The target is a DUF2187 domain-containing protein from Secundilactobacillus, or possibly one domain of it.

Target sequence: MFVQKIMTGDFVKCSQDDQFKQPFFGRVCRVIGQQAVVEVLNFHFTDRQIVSTNDFYVTIPTKNLRRVKITKCQRPDLSS

Starting antibody Fv, with heavy and light chains each numbered sequentially: VH: EVQLVESGGGLVQPGGSLRLSCAASGFTLEIYRIHWVRQAPGKGLEWVASILAVVDRIYYADSVKGRFTISADTSKNTAYLQMNSLRAEDTAVYYCARKGSSGGAGSFFAYWGQGTLVTVSS VL: DIQMTQSPSSLSASVGDRVTITCRASQSIYNWLAWYQQKPGKAPKLLIYSASSLQSGVPSRFSGSRSGTDFTLTISSLQPEDFATYYCQQNYNYPSQEKTFGQGTKVEIK

Folding the sequences together gives this model.
């Protein structure tokens, strides 16, 4: 079974990272090897200091990212 | 292993220019924020500038704005500090530094180079 | 701006002494504070992160604590190799790290 390929421009969810207490959502700015730079777009308020300290850009192993569809703002109901 | 190596320090006259290099190995410099921190002889640590090359996000300390330029050449895995209009008070050992990879240490400078001395003197 | 007041600026102590160095923040920074050791001619070395967590490879005689905005680095039994200058750094200010370091404490062994 093929794993999901994370690419620049993808919207992603990160649900495992030891810097963050909760999952966050973002946009992939760059992928290099097994790591991605993610612009944080939505996060739990308990993580606000980590996000601010990183100027909203975090480097995350791609294995911790899952691509998500942005359907609610542009198209209704397609992601579920 | 993560390593940072500074070079390019030396003796320069006031008003002169100098370019420092920070060669990185063991990680991809483009996707980590690189910082310059300096220390005047017998004095404390002073943060100077930082760059996140992948998105070109750059910050400077007020004392160097307009005189120093931080940049990176990602093909050489190297960051630079171009220092212009140098003053005696810029005399310092210049370190490049990077924060840790994750966890609480990810918020603090876990990796430092050995430093390179810049002396601004007549 | 958050001011970090580090004290004392220097101290002398004997091998085996308990040494305490203090940083005070001008406002709450929670646990966003680190301690560094710097020996002459060397780069700083991270000792303690997040106020009280010991960095890997650092001897257990080093410890950090927090009480409100007061932060303490303690060396439980001073060793000859602990002769150095110690700096605190807050990282509650965002991507700019300007003025985040304390001014340092030089520890001299009698």
């Amino acid at each position: 079974m093929f794993v999901q390929k994370i690419m620049t421009g993808d919207f992603v969810k990160c649900s495992q990272d030891d810097q963050f207490k909760q999952p966050f959502f973002g946009r992939v700015c760059r992928v290099i090897g097994q790591q991605a730079v993610v612009e944080v777009l939505n996060f739990h308020f308990t993580d606000r200091q980590i996000v601010s300290t990183n100027d909203f850009y975090v480097t995350i192993p791609t294995k911790n990212l899952r691509r998500v569809k942005i359907t609610k703002c542009q198209r209704p109901d397609l992601s579920s | 292993e993560v390593q940072l190596v500074e070079s390019g320090g030396g003796l320069v006259q006031p008003g002169g220019s100098l370019r420092l290099s920070c060669a990185a190995s063991g990680f991809t410099l483009e996707i980590y924020r690189i910082h310059w921190v300096r220390q005047a002889p017998g004095k404390g640590l002073e943060w100077v500038a930082s760059i996140l090359a992948v998105v070109d996000r750059i910050y400077y300390a007020d004392s160097v704005k307009g005189r120093f330029t931080i940049s990176a050449d990602t093909s050489k895995n190297t960051a630079y500090l171009q220092m212009n209009s140098l003053r005696a008070e810029d005399t310092a050992v210049y370190y490049c530094a990077r924060k840790g990879s994750s966890g609480g240490a990810g918020s603090f400078f876990a990796y430092w180079g050995q430093g390179t001395l810049v002396t601004v003197s007549s | 701006d958050i001011q970090m007041t580090q004290s004392p600026s220097s101290l002398s102590a004997s091998v085996g002494d308990r040494v305490t160095i203090t940083c005070r923040a001008s406002q709450s920074i929670y646990n966003w504070l680190a301690w560094y050791q710097q020996k002459p001619g060397k780069a700083p070395k991270l000792l303690i992160y997040s106020a009280s967590s010991l960095q890997s490879g650092v001897p257990s005689r080093f410890s950090g604590s927090r009480s409100g905005t007061d932060f303490t680095l303690t060396i439980s039994s001073l060793q000859p190799e602990d002769f150095a200058t110690y700096y605190c750094q807050q990282n509650y200010n965002y991507p700019s790290q300007e003025k985040t370091f304390g001014q340092g404490t030089k520890v001299e062994i009698k």

All structures and outcomes here are computed predictions, and none has been confirmed by experiment.

Estimate whether light Ser96→Gly, in CDR-L3, improves, impairs or maintains binding.

Result: It likely maintains binding. Neither serine nor glycine makes a steady contact with the target, so removing the side chain appears to cost nothing. The starting design remains the current lead.

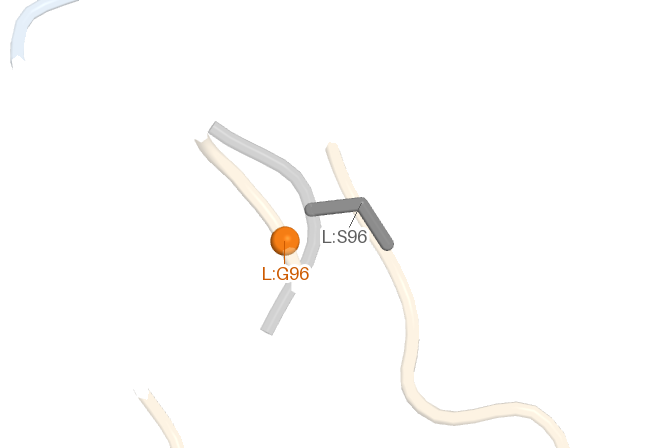
Light Ser96→Gly has no target residue near enough to draw; in the close-ups, the old side chain is gray, the new one orange and target residues blue. Only one of the repeated predictions is pictured each time, with dashes for its possible hydrogen bonds; some don't hold up in repeat predictions, and the text doesn't count them.

Does heavy Arg33→Glu, in CDR-H1, make this antibody a better binder?

Result: No, it is predicted to be a far worse one. The arginine only grazes target Asp55, yet the mutant cannot be placed on the target with confidence. Reversing the charge next to an aspartate plausibly turns attraction into repulsion. Heavy Arg33 stays.

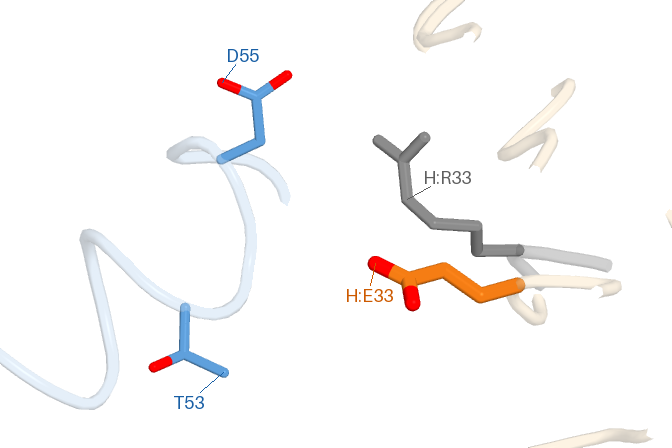
Heavy Arg33→Glu is shown with target Thr53 and Asp55, the mutant laid onto the earlier design's pose.

Would the heavy Arg57→Lys + heavy Gly104→Gln mutant be a stronger or a weaker candidate for binding the target?

Result: Neither; it is predicted to be about equivalent. In CDR-H2, lysine reproduces the arginine's salt bridge to target Asp55 and its packing against target Tyr57, suggesting that either long, positive side chain serves. In CDR-H3, the glycine has no steady partner and glutamine merely brushes target Lys21. The current lead is unchanged.

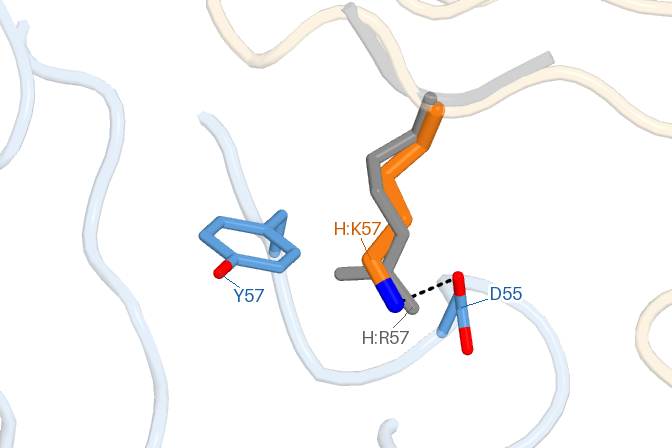
Heavy Arg57→Lys is shown with target Asp55 and Tyr57.

Statement: heavy Arg57→Tyr + heavy Ser102→Tyr would impair recognition of the target. True?

Result: True, predicted recognition is severely impaired, and no reliable pose emerges. Tyrosine cannot form the salt bridge that heavy Arg57 makes with target Asp55. In CDR-H3, a large ring may also crowd the spot where heavy Ser102 lightly meets target Asp18 and Gln19. Either substitution could be responsible, and both are dropped.

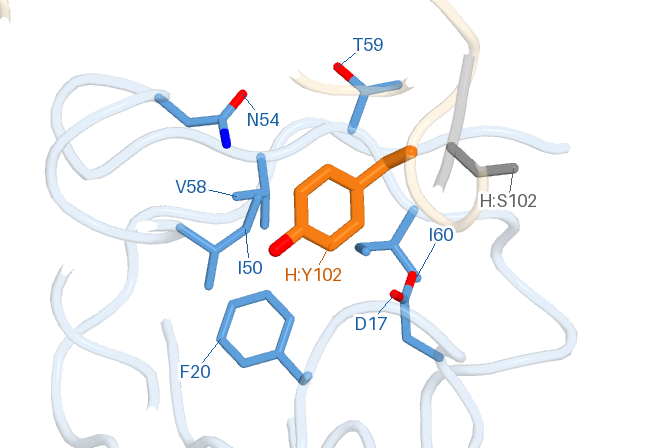
Heavy Ser102→Tyr is shown with target Asp17, Phe20, Ile50, Asn54, Val58, Thr59 and Ile60.

Estimate whether heavy Leu52→Phe + heavy Ser107→Asn improves, impairs or maintains binding.

Result: It likely improves binding. In CDR-H2, leucine rests against target Tyr57, while phenylalanine also reaches target Val37, plausibly covering this hydrophobic patch more fully. In CDR-H3, serine grazes target Ile50, and asparagine adds faint contact with target Gln19 and Asn54. Heavy Arg33 also gains a hydrogen bond to the backbone of target Tyr57. The credit cannot be divided, and both substitutions enter the current lead.

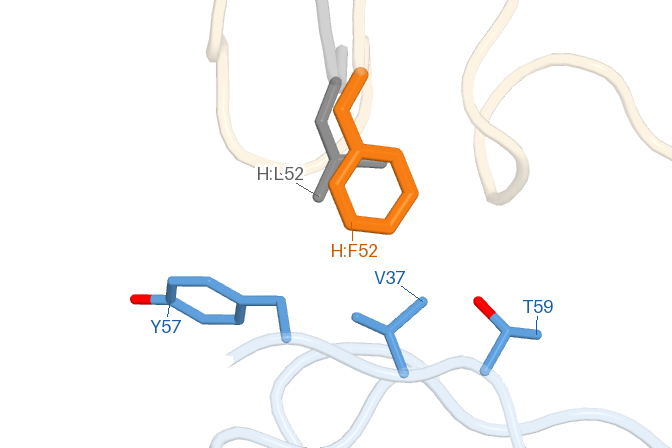
Heavy Leu52→Phe is shown with target Val37, Tyr57 and Thr59.

Does heavy Gly104→Gln + light Asn91→Pro make this antibody a better binder?

Result: Yes, it is predicted to. Heavy position 104 only skims target Asp18, before and after. In CDR-L3, the asparagine hardly reaches target Thr53, whereas proline makes a backbone hydrogen bond to it. Light Tyr92 gains its own backbone bond to that threonine and packs against target Ile50, and heavy Asn107 bonds to the backbone of target Gln19.

Proline may hold the loop in a suitable shape. The glutamine's earlier appearance in a neutral pair fits that reading without proving it. Both substitutions are carried forward.

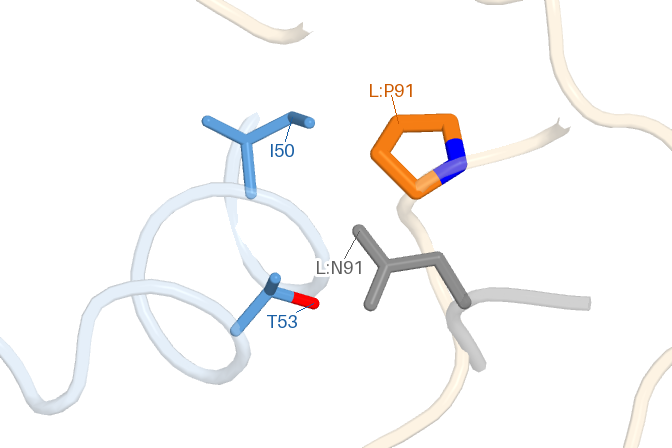
Light Asn91→Pro is shown with target Ile50 and Thr53.

Would the heavy Glu30→Trp + heavy Lys99→Leu mutant be a stronger or a weaker candidate for binding the target?

Result: Much weaker, the prediction suggests. In CDR-H1, tryptophan lies against target Arg30 and Ile32 but gives up the glutamate's salt bridge to that arginine. In CDR-H3, leucine loses the lysine's faint contact with target Thr53. Heavy Ser102 gains packing on target Ile60 but loses its hydrogen bond to target Asn64. The lost charge pairing is a plausible cause, though it is not isolated. Neither substitution is kept.

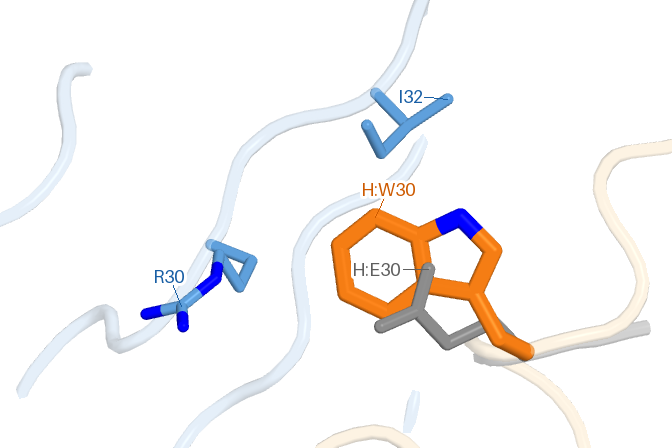
Heavy Glu30→Trp is shown with target Arg30 and Ile32.

Statement: heavy Tyr59→Lys + heavy Ser102→Arg would impair recognition of the target. True?

Result: True, recognition is expected to suffer. In CDR-H2, lysine replaces the tyrosine's hydrogen bond and packing at target Asp55 with a salt bridge. In the current lead, heavy Ser102 hydrogen-bonds to target Asp17 and Asn64 and sits against target Pro61, whereas arginine finds no steady partner. Together with the tyrosine tried at heavy 102, this suggests a site for a small polar residue, although neither was tested alone. The current lead stands.

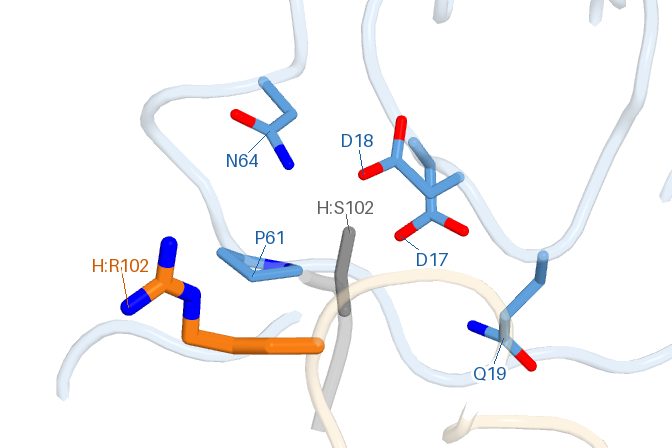
Heavy Ser102→Arg is shown with target Asp17, Asp18, Gln19, Pro61 and Asn64.

Estimate whether light Tyr92→Gly, in CDR-L3, improves, impairs or maintains binding.

Result: It likely impairs binding. Glycine keeps the backbone hydrogen bond to target Thr53 but has no ring to cover target Gln49 and Ile50 in their helix. Light Trp32 picks up contact with target Gln49, but heavy Ser102 and Asn107 lose hydrogen bonds. The ring therefore seems to help seat the wider interface, and it is retained.

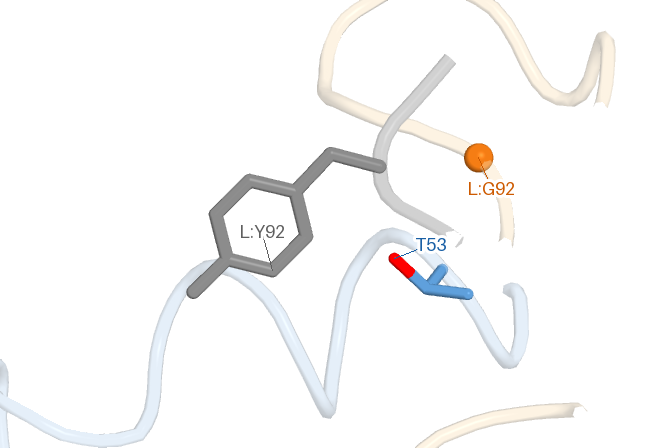
Light Tyr92→Gly is shown with target Thr53, the old binder laid onto the new pose.

Does light Pro91→Ser + light Tyr92→Phe make this antibody a better binder?

Result: No, it is modelled as a far worse one. Both positions lose their backbone hydrogen bonds to target Thr53, and phenylalanine holds target Gln49 but not Ile50. The pose shifts, and heavy Ser102 loses its bond to target Asp17. An aromatic ring at light 92 is apparently not enough; the proline's rigidity, the tyrosine's hydroxyl or both may matter. Both substitutions are set aside.

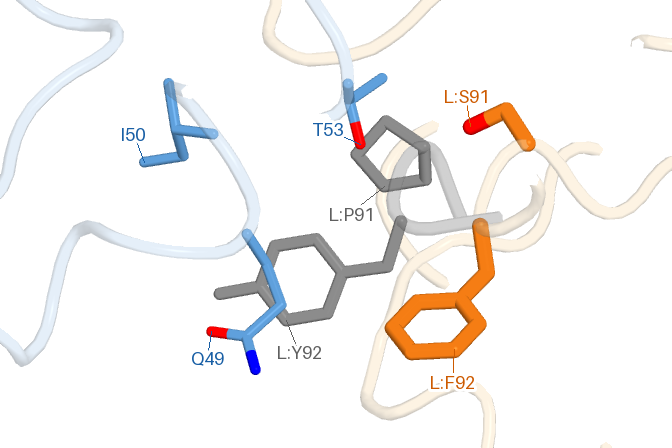
Light Pro91→Ser + light Tyr92→Phe is shown with target Gln49, Ile50 and Thr53.

Would the heavy Tyr59→His mutant be a stronger or a weaker candidate for binding the target?

Result: Stronger, according to the prediction. Histidine hydrogen-bonds to target Asp55 and packs against it, just as tyrosine does. Elsewhere, light Trp32 gains contact with target Lys21, while heavy Arg57 leaves target Tyr57 and light Tyr94 no longer packs against target Asp55. A smaller polar ring may fit better beside the aspartate, but the contacts do not clearly explain the gain. This mutant becomes the current lead.

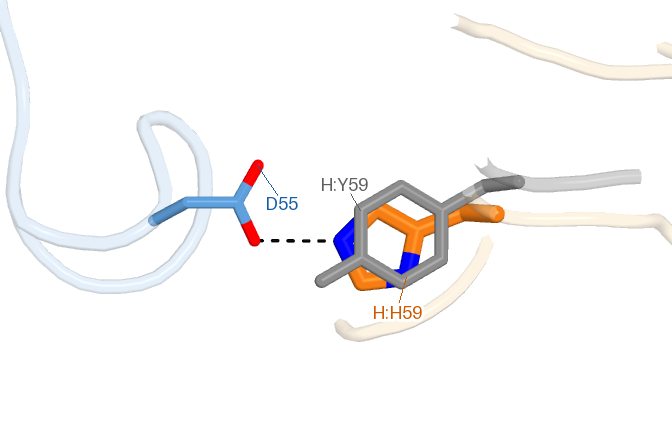
Heavy Tyr59→His is shown with target Asp55.

Statement: heavy Arg57→Pro + light Pro91→Leu would impair recognition of the target. True?

Result: True, the predicted impairment is large, and the mutant's pose is too uncertain to read. Proline removes the positive side chain resting against target Asp55 and may distort CDR-H2. Leucine may loosen the CDR-L3 backbone that bonds to target Thr53. Their effects cannot be separated, and the current lead is kept.

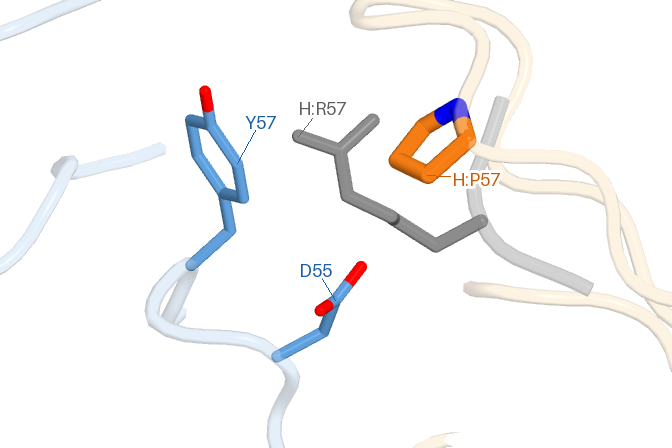
Heavy Arg57→Pro is shown with target Asp55 and Tyr57.

Estimate whether heavy Asn107→Tyr + light Asn31→Tyr improves, impairs or maintains binding.

Result: It likely impairs binding severely. Heavy Tyr107 still meets target Ile50 but loses the asparagine's packing and hydrogen bond at target Gln19. In CDR-L1, light Tyr31 only brushes target Lys21, to which the asparagine hydrogen-bonds. Neighboring light Trp32 also loses target Phe20 and Lys21. This target loop seems to suit compact amides better than bulky rings, and both asparagines stay.

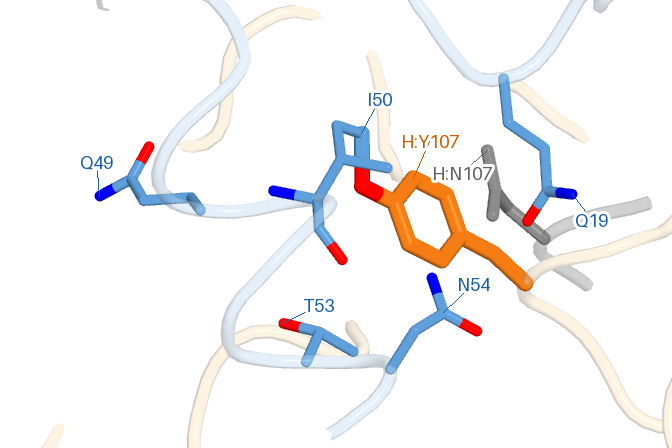
Heavy Asn107→Tyr is shown with target Gln19, Gln49, Ile50, Thr53 and Asn54.

Does heavy Val55→Met, in CDR-H2, make this antibody a better binder?

Result: No, its predicted binding is about the same. Methionine keeps the valine's packing against target Tyr57 and extends to target Val37. Either hydrophobic side chain appears adequate, and the extra contact brings no evident benefit. The valine remains.

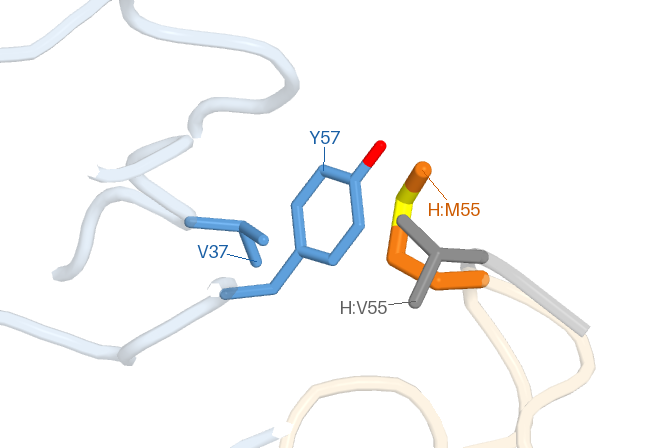
Heavy Val55→Met is shown with target Val37 and Tyr57.

Would the heavy Arg33→Tyr + light Tyr92→Gln mutant be a stronger or a weaker candidate for binding the target?

Result: It is expected to be much weaker. In the current lead, heavy Arg33 forms a salt bridge with target Asp55 and hydrogen-bonds to the side chain and backbone of target Asn54. Tyrosine merely packs against that asparagine, and a new salt bridge from heavy Arg57 to target Asp55 does not rescue the mutant. Light Gln92 retains target Gln49 and Thr53 but loses Ile50, as glycine and phenylalanine do. Both substitutions plausibly contribute, and neither is adopted.

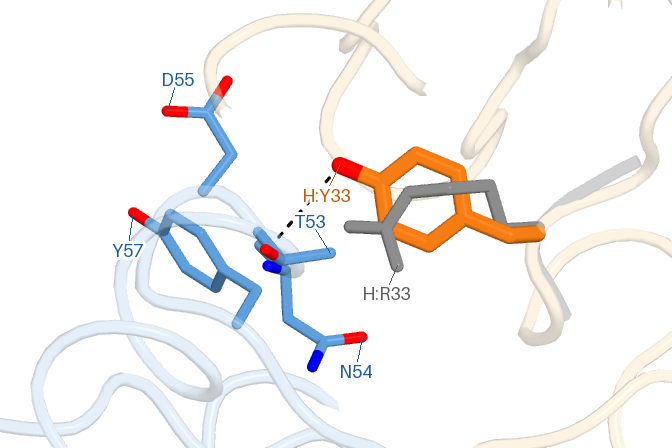
Heavy Arg33→Tyr is shown with target Thr53, Asn54, Asp55 and Tyr57.

Statement: light Tyr30→His + light Tyr94→Gly would impair recognition of the target. True?

Result: Not true; predicted recognition holds about steady. In CDR-L1, histidine keeps the packing against target Lys21 but loses target Thr46. In CDR-L3, glycine gives up the tyrosine's packing on target Ser52 and Thr53 and its hydrogen bond to target Asp55. It gains a backbone bond to target Thr53, however, and light Pro95 settles against target Thr53 and Asp55, which may compensate. The current lead is unchanged.

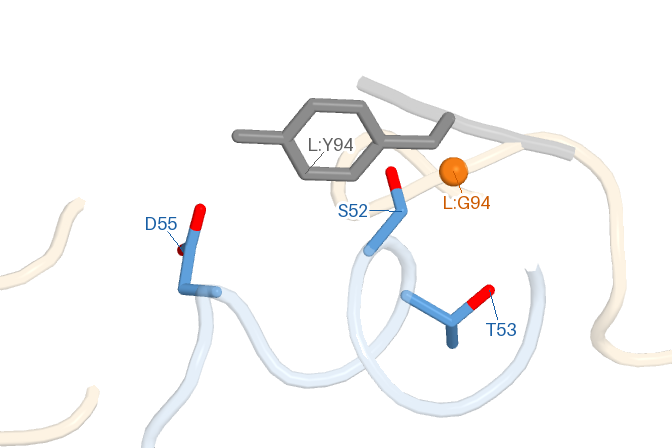
Light Tyr94→Gly is shown with target Ser52, Thr53 and Asp55.

Estimate whether light Tyr30→Gly + light Tyr94→Phe improves, impairs or maintains binding.

Result: It likely impairs binding. Light Gly30 loses target Lys21 and Thr46, and light Trp32 loses target Phe20. Light Phe94 packs against target Ser52, Thr53 and Asp55 but has no hydroxyl to bond with the aspartate. Since the previous mutant tolerates losing that bond, the missing ring at light 30 is the likelier cause, though it is not tested alone. Neither substitution is kept.

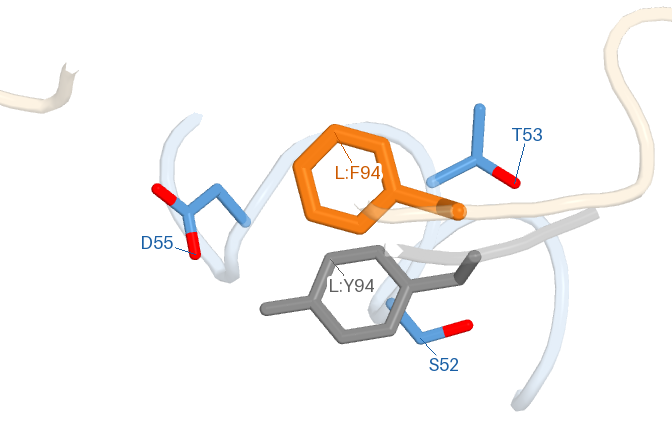
Light Tyr94→Phe is shown with target Ser52, Thr53 and Asp55.

The best design overall carries heavy Leu52→Phe + heavy Tyr59→His + heavy Gly104→Gln + heavy Ser107→Asn + light Asn91→Pro. It is predicted to bind far better than the starting design, and its interface is modelled with confidence.

Final sequence: VH: EVQLVESGGGLVQPGGSLRLSCAASGFTLEIYRIHWVRQAPGKGLEWVASIFAVVDRIHYADSVKGRFTISADTSKNTAYLQMNSLRAEDTAVYYCARKGSSGQAGNFFAYWGQGTLVTVSS VL: DIQMTQSPSSLSASVGDRVTITCRASQSIYNWLAWYQQKPGKAPKLLIYSASSLQSGVPSRFSGSRSGTDFTLTISSLQPEDFATYYCQQPYNYPSQEKTFGQGTKVEIK

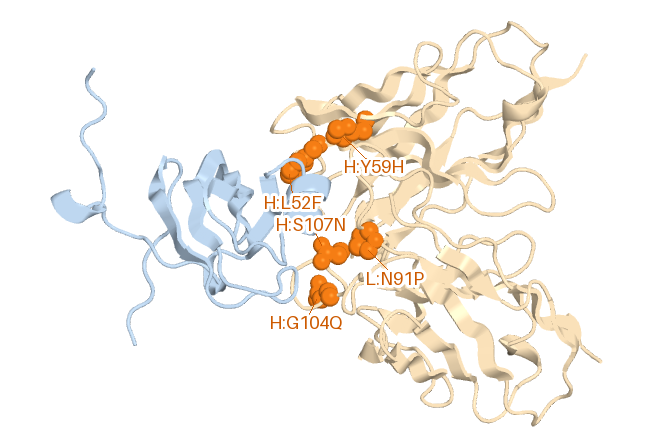
The whole final complex is shown with the target pale blue, the binder pale orange and the side chains that differ from the start as orange spheres.

Against this target, the predictions favor positive and polar partners around target Asn54 and Asp55: arginine at heavy 33, arginine or lysine at heavy 57, and histidine at heavy 59. On the target's strands, they favor hydrophobic cover of Ile32, Val37 and Tyr57 by heavy Ile31, Phe52, Val54 and Val55, with heavy Glu30 pairing with target Arg30.

Along target Gln49 to Thr53, they favor light Pro91 and Tyr92, which combine backbone hydrogen bonds with ring packing. Near the target loop from Asp17 to Lys21, they favor compact hydrogen-bonding residues at heavy 102, heavy 107 and light 31, alongside light Trp32 and a ring at light 30. Heavy 55 and 104 and light 94 and 96 appear more forgiving.

The predictions argue most directly against a negative charge at heavy 33 and against removing the side chain at light 92. With less certainty, because the evidence comes from paired substitutions, they also disfavor replacing light Pro91, removing the charge at heavy 30 or 57, and putting bulky side chains at heavy 102, heavy 107 or light 31.